Designing a minibinder against a probable chorismate pyruvate-lyase

The target is a probable chorismate pyruvate-lyase from Hahellaceae.

Target sequence: MQLITSLPLELAGAHWRSGRQVTNRSRFTDEFRWLLDRGSLTARLKRHAESFRVIRLASETRGIYSHERQIFARACGLRVSTAIVREVILCCDGQAAVYARTVIPWSSLSGSNRRLLTLNERPLADVLFDGKGVPRGSIEVALLPTTLQGHEHLHARRSLFFPDQKPILVAEFFAGDFKFWKSKE

Starting binder: MSKAMEELLKNMPPEKAKQQREAVEEYAKARGLDDDEEAKAAILKILLMLGITPEEFKEKIKKKQ

Co-folded model of the target and the binder:
């Protein structure tokens, strides 16, 4: 029996908000500086960490969550029931810092996008930020409960990317003890 | 068990800590990570941060089988 087929996420209570809503209504915060950065998260983590590592948890065909199906339907007019779900841990200085879940519809795996199947331990950013910028939809953010000792909440973000003009969904969940919020640059 | 895993489990009831440890060890073995203490600690931290218990995950797998 395997724990590992996919990490289930309780997102029914999540209140995803557009990054523009946050920017327009709140003072600038350290977390906002990280969550709404449209650049490579991997590159930014590497600038602040002494060591960086990707641990692959899963990369296999799965049914996807109802809220994920709704995103593809509403934003792209695309009906998705199953997809390749890639799950990784971004580790900084020997500690898990970010859990990332990428949903790749089979219809998005044509042409040059087939290299998404062979990432293994390479960061997804190697595909999304390699040379020309891959188009990206709005970044949405959420504050989620966590059971990590000493913390009540974690920050999450999600957005669509359109490599080769085909959608993939990326969600990133920052550990409640994420230590780089206050870093400059 | 590594010090990093011990720290993550130190305030958990012993029976639940054992279940978490066993789940992480089983997962790591299936992925060829059983000798990788950093990876096992990272996996445990993610399970804890997202509130995923081994039992919740096992029950979902049973229903799909």
């Amino acid at each position: 029996m395997q724990l590992i087929t996919s990490l289930p996420l309780e997102l029914a209570g999540a209140h995803w908000r557009s990054g523009r809503q946050v920017t327009n209504r709140s003072r600038f915060t350290d977390e906002f500086r990280w969550l709404l950065d449209r650049g490579s998260l991997t590159a930014r983590l590497k600038r602040h960490a002494e060591s960086f590592r990707v641990i692959r948890l899963a990369s296999e065909t799965r049914g996807i969550y109802s809220h994920e199906r709704q995103i593809f339907a509403r934003a792209c007019g695309l009906r998705v029931s199953t997809a390749i779900v890639r799950e990784v841990i971004l580790c900084c200085d020997g500690q898990a810092a970010v859990y990332a879940r990428t949903v790749i519809p089979w219809s998005s795996l044509s042409g040059s996008n087939r290299r998404l199947l062979t990432l293994n331990e390479r960061p997804l950013a190697d595909v999304l930020f390699d040379g020309k910028g891959v188009p990206r939809g709005s970044i949405e953010v959420a504050l989620l409960p966590t059971t990590l000792q000493g913390h009540e909440h974690l920050h999450a973000r999600r957005s669509l990317f359109f490599p080769d003009q085909k959608p993939i969904l990326v969600a990133e969940f920052f550990a409640g003890d994420f230590k780089f919020w206050k870093s400059k640059e | 068990m590594s010090k990093a895993m011990e720290e993550l489990l130190k305030n958990m009831p012993p029976e639940k800590a054992k279940q978490q440890r066993e789940a992480v060890e089983e997962y790591a073995k299936a992925r060829g990570l059983d000798d990788d203490e950093e990876a096992k600690a990272a996996i445990l931290k993610i399970l804890l941060m997202l509130g995923i218990t081994p039992e919740e995950f096992k029950e979902k797998i049973k229903k799909k089988q």

All structures here are computed rather than measured, as is every verdict on whether a change strengthens, weakens or maintains binding.

Round 1. What do A30Q, A39F, K45A and I52T do to the starting binder, our first template?

Prediction: The modelled interface deteriorates sharply, and the template stays. In binder helix 3, Lys45 lies against target Ala96 and Leu148, hydrogen-bonds to the Ala96 backbone and forms a salt bridge with Asp177. Alanine only grazes Ala96. Binder Thr52 also gives up isoleucine's packing on target Leu7 and Pro8, and the pose shifts. Either loss could matter.

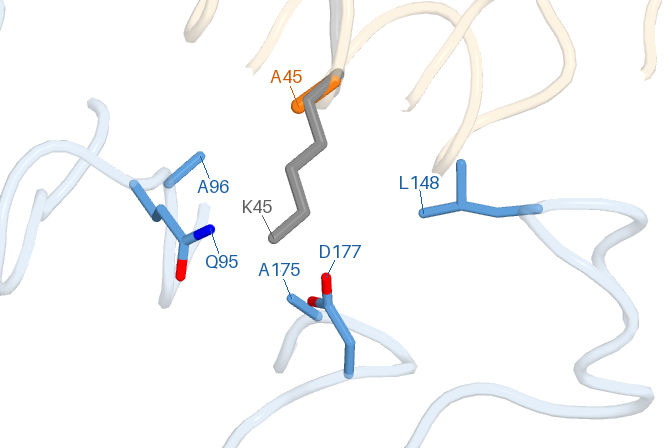
K45A near target Ala96, Leu148 and Asp177, with the old side chain gray, the new one orange and target residues blue. Only one of the repeated predictions is pictured each time, with dashes for its possible hydrogen bonds; the text follows the consensus of the predictions, so the two can differ.

Round 2. How does the template respond to A30V, L48P, F57L and K62R?

Prediction: Binding is predicted to be weaker, so none is kept. The backbone of binder Leu48 hydrogen-bonds to target Thr147, whereas proline rests on Leu148 without that bond, perhaps because its ring constrains the backbone. Binder Leu57 loses phenylalanine's contacts with target Leu3 and Pro8, and the binder moves.

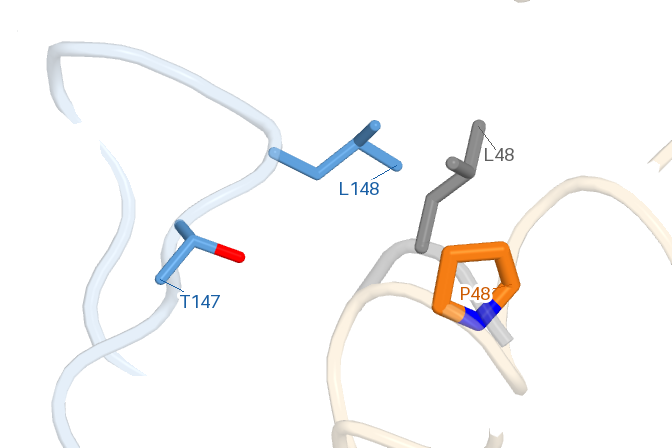
L48P beside target Thr147 and Leu148.

Round 3. What follows from A42E, L48K, L50V and I52L?

Prediction: Predicted binding is far weaker, and the template stands. The variant cannot be placed reliably, so its contacts are unknown. In the template, binder Ala42 sits against target Ile89, and Leu50 against Leu9, Tyr99 and Phe173. A charge at the first site or a shorter side chain at the second may suit these nonpolar surfaces poorly.

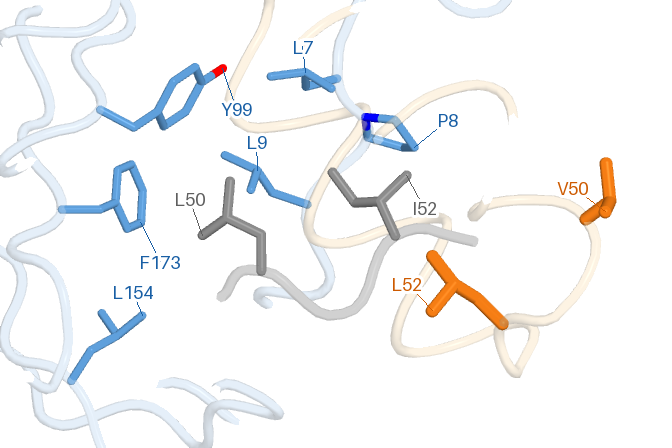
L50V and I52L laid onto the template's pose, near target Leu7, Pro8, Leu9, Tyr99 and Phe173.

Round 4. What about E26Q, I43V, F57Y and K60M?

Prediction: The modelled interface holds about level, and the template is unchanged. Binder Val43 meets target Leu57 more lightly than isoleucine does, while positions 57 and 60 in helix 4 lose their packing on target Pro8. These contacts seem dispensable.

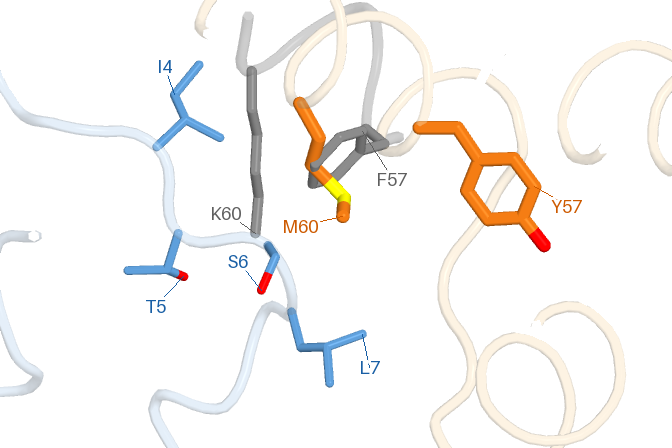
K60M and F57Y near target Ile4, Thr5, Ser6 and Leu7, with the old binder laid onto the new pose.

Round 5. Where do E26L, A30Y, A39M and I52M lead?

Prediction: The modelled interface deteriorates, and the set is dropped. Binder Met39 touches target Ile55, as alanine does, but Met52 leaves target Leu7 and Pro8. The pose shifts, separating binder Ala42 from target Ile89. Larger side chains may fit poorly here, though none is tested alone.

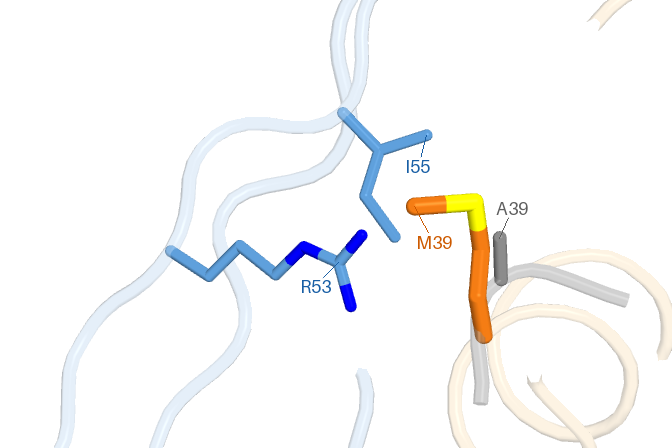
A39M near target Arg53 and Ile55.

Round 6. What is the effect of A30L, K45Y, K58M and K60S?

Prediction: Predicted binding is essentially unchanged, as is the template. Binder Tyr45 lacks lysine's salt bridge, but still covers target Ala96 and Leu148, reaches Ala175, and hydrogen-bonds to Gly176 and Asp177. A ring bearing a hydroxyl can apparently stand in for a long chain with a charged tip.

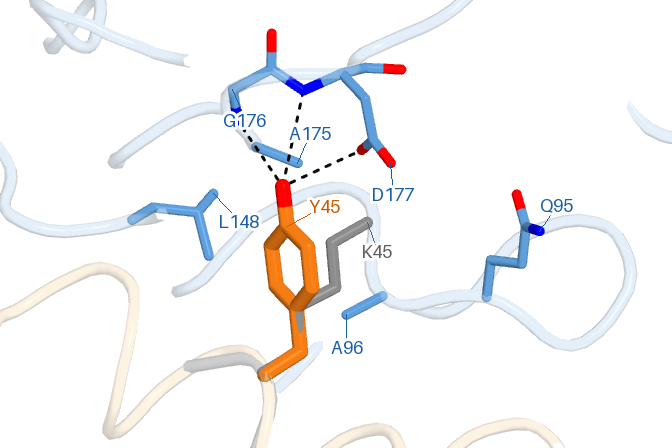
K45Y among target Ala96, Leu148, Ala175, Gly176 and Asp177.

Round 7. How do R31K, K40L, I46V and K63R fare?

Prediction: Predicted binding is stronger, and this variant becomes the template. In binder helix 2, Lys31 keeps arginine's hydrogen bond to the target Leu57 backbone but loses the contacts with Ile4 and Glu60. Binder Val46 stays on target Ile89 and Tyr99 while releasing Ala96. Positions 40 and 63 make no lasting contact. The contacts do not explain the gain.

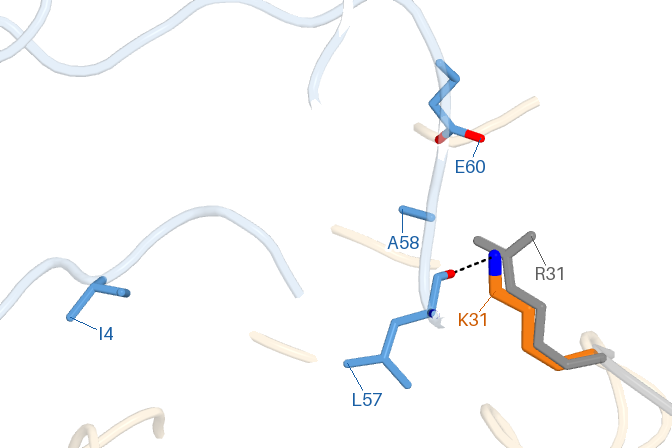
R31K near target Ile4, Leu57, Ala58 and Glu60.

Round 8. What happens with L33I, D36P, A42R and K45E?

Prediction: The modelled interface deteriorates severely, so the round 7 template remains. No trustworthy pose emerges. Judging from the template, D36P removes the salt-bridge partner of target Arg53, A42R puts bulk and charge against Ile89, and K45E brings a negative charge toward Asp177. Any of these could contribute.

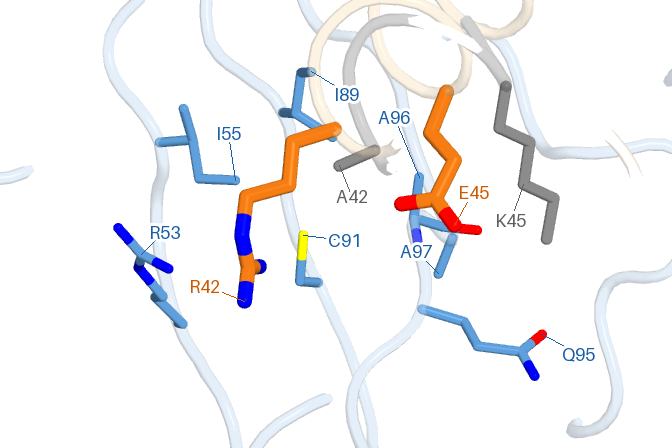
A42R and K45E laid onto the template's pose, near target Ile55, Ile89, Cys91 and Ala96.

Round 9. What do N11T, E56Y, R63H and K64E bring?

Prediction: Predicted binding stays about the same, and nothing is carried forward. Binder Thr11 settles against target Gln149, and Tyr56 against Thr5. At the binder's tail, Glu64 turns repulsion from target Arg62 into a salt bridge but lies near target Glu60, so the charge effects may cancel.

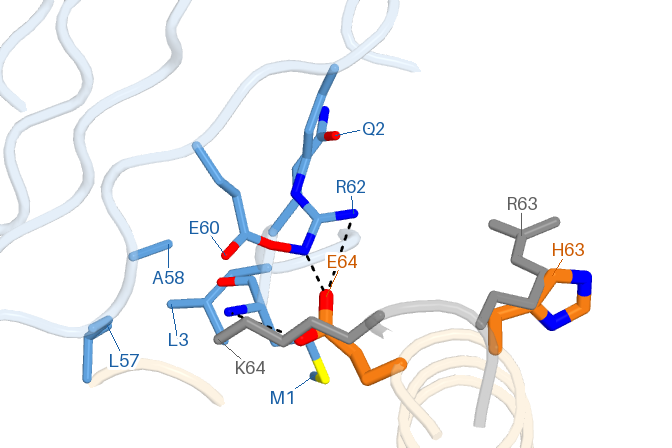
K64E and R63H near target Glu60 and Arg62.

Round 10. How does the template take N11H, Y27H, M49I and R63K?

Prediction: Predicted binding is much weaker, and the template is retained. Binder Met49 reaches target Leu154, Phe173 and Ala175. The shorter, branched isoleucine gains Leu148 but loses Phe173. Binder His27 lacks tyrosine's hydrogen bond to the target Leu57 backbone. The pose shifts, and binder Lys31 and Leu48 also lose bonds to the target backbone, so the damage may be shared.

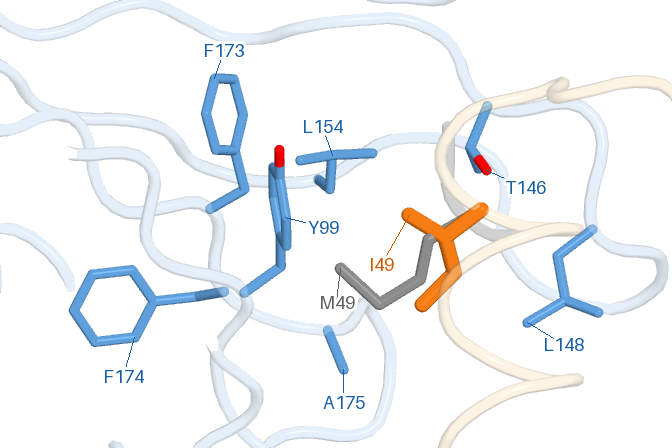
M49I among target Leu148, Leu154, Phe173 and Ala175.

Round 11. What comes of K3E, E6K, F57L and K60E?

Prediction: The modelled interface improves, making this the new template. Binder Lys60 lies near the like-charged target Arg62, and glutamate forms a salt bridge there instead. That may help, although the target's own Glu60 is close and binder Arg63 now approaches Arg62. Binder positions 3, 6 and 57 have no stable target contact before or after, and no substitution is isolated.

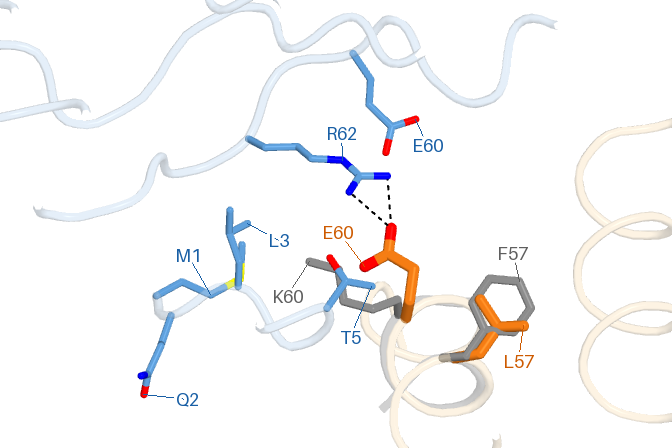
K60E and F57L near target Leu3, Thr5, Glu60 and Arg62.

Round 12. What changes with L48F, G51V, E56K and E59L?

Prediction: The modelled interface is comparable, so the round 11 template stays. Binder Phe48 preserves the backbone bonds with target Thr147 and Leu148 and adds packing on Leu148, while Val51 meets Thr146 and Thr147. However, binder Met49 withdraws from target Leu154 and Phe173, possibly offsetting those gains.

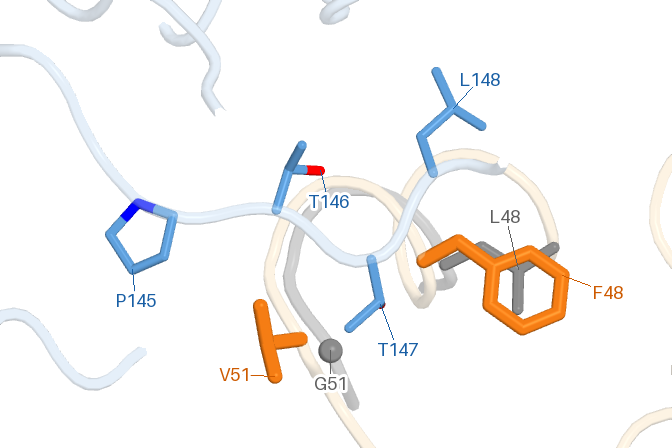
L48F and G51V beside target Thr146, Thr147 and Leu148.

Round 13. What results from I43V, L48M, L50Q and K64D?

Prediction: Predicted binding is weaker, and the set is discarded. Binder Met48 keeps the backbone bonds, and Val43 seemed tolerated in round 4. Suspicion falls on binder Gln50, whose polar amide loses leucine's packing against target Leu7, Pro8, Tyr99 and Phe173. Binder Asp64 also replaces a salt bridge to target Glu60 with repulsion.

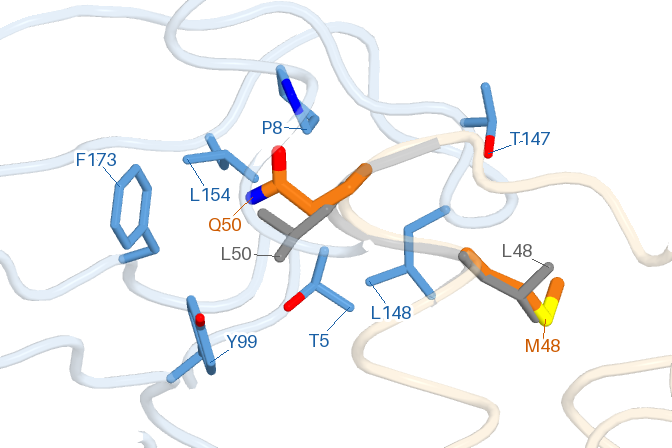
L50Q and L48M near target Pro8, Tyr99, Thr147, Leu148 and Phe173.

Round 14. How do L8G, A42Y, K45R and E60F play out?

Prediction: The modelled interface deteriorates greatly, leaving the template in place. Binder Tyr42 lies on target Ile55, Cys91, Gly94 and Gln95 instead of Ile89, suggesting it is too large for alanine's spot. Binder Arg45 keeps the salt bridge to target Asp177 but loses the Ala96 hydrogen bond. Binder Phe60 cannot pair with target Arg62, and Gly8 may loosen helix 1.

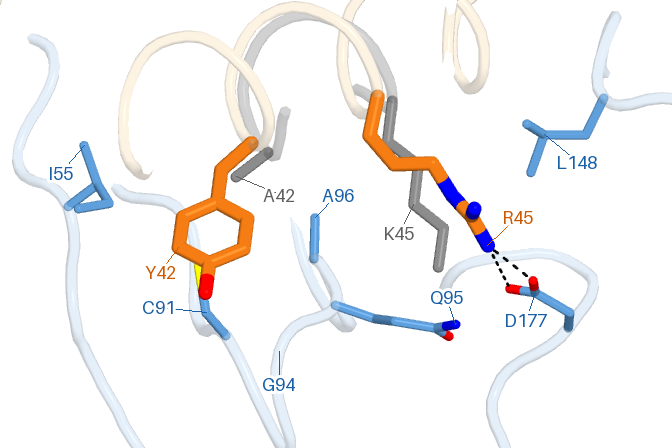
K45R and A42Y near target Ile55, Cys91, Gln95, Ala96 and Asp177.

Round 15. What do L33Y, K45L, L48Y and G51R produce?

Prediction: Predicted binding is far weaker, and the template is kept. Binder Leu45 touches target Ala96 but offers Asp177 no polar partner. Binder Tyr48 loses the backbone bonds with target Thr147 and Leu148, and Leu50 parts from Phe173. A new hydrogen bond from binder Tyr33 to the target Arg56 backbone and a salt bridge from binder Arg51 to target Glu10 apparently cannot compensate.

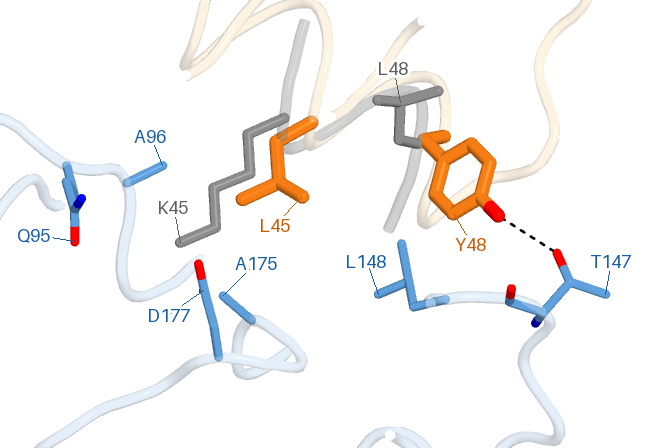
K45L and L48Y near target Ala96, Thr147, Leu148 and Asp177.

The best design overall is the round 11 template, which carries K3E, E6K, R31K, K40L, I46V, F57L, K60E and K63R. Its modelled interface is confident, and predicted binding is stronger than at the start.

Final binder: MSEAMKELLKNMPPEKAKQQREAVEEYAKAKGLDDDEEALAAILKVLLMLGITPEELKEEIKRKQ

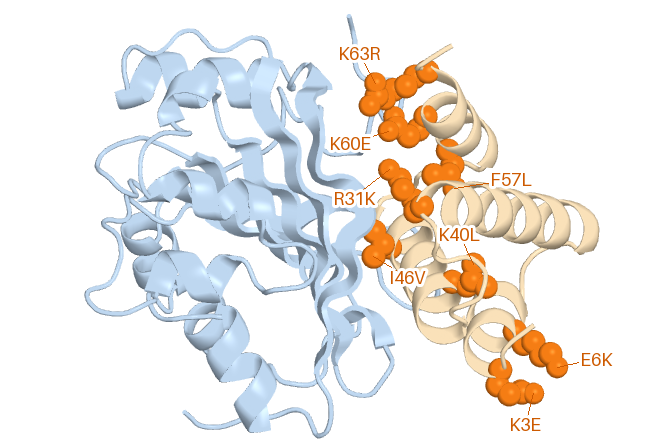
The final complex, with the target pale blue, the binder pale orange and side chains that differ from the start shown as orange spheres.

What does this target want? Since substitutions came in groups, each preference is an inference. The predictions favor a largely nonpolar binder helix 3: small Ala39 and Ala42 against target Ile55 and Ile89, Val46 on Ile89 and Tyr99, and Met49 and Leu50 reaching Phe173 and its neighbors. Binder position 45 seems to need length and a hydrogen-bonding tip near target Ala96 and Asp177, as lysine or tyrosine provides. At position 48, leucine or phenylalanine supports the backbone bonds with target Thr147 and Leu148.

Around this core, the favored design pairs binder Asp36 and Glu38 with target Arg53, Lys31 with the target Leu57 backbone, and an acidic position 60 with target Arg62. The predictions argue against bulk or charge at binder position 42, a short, purely nonpolar or acidic residue at 45, proline at 48, and shorter or polar replacements for Met49 and Leu50.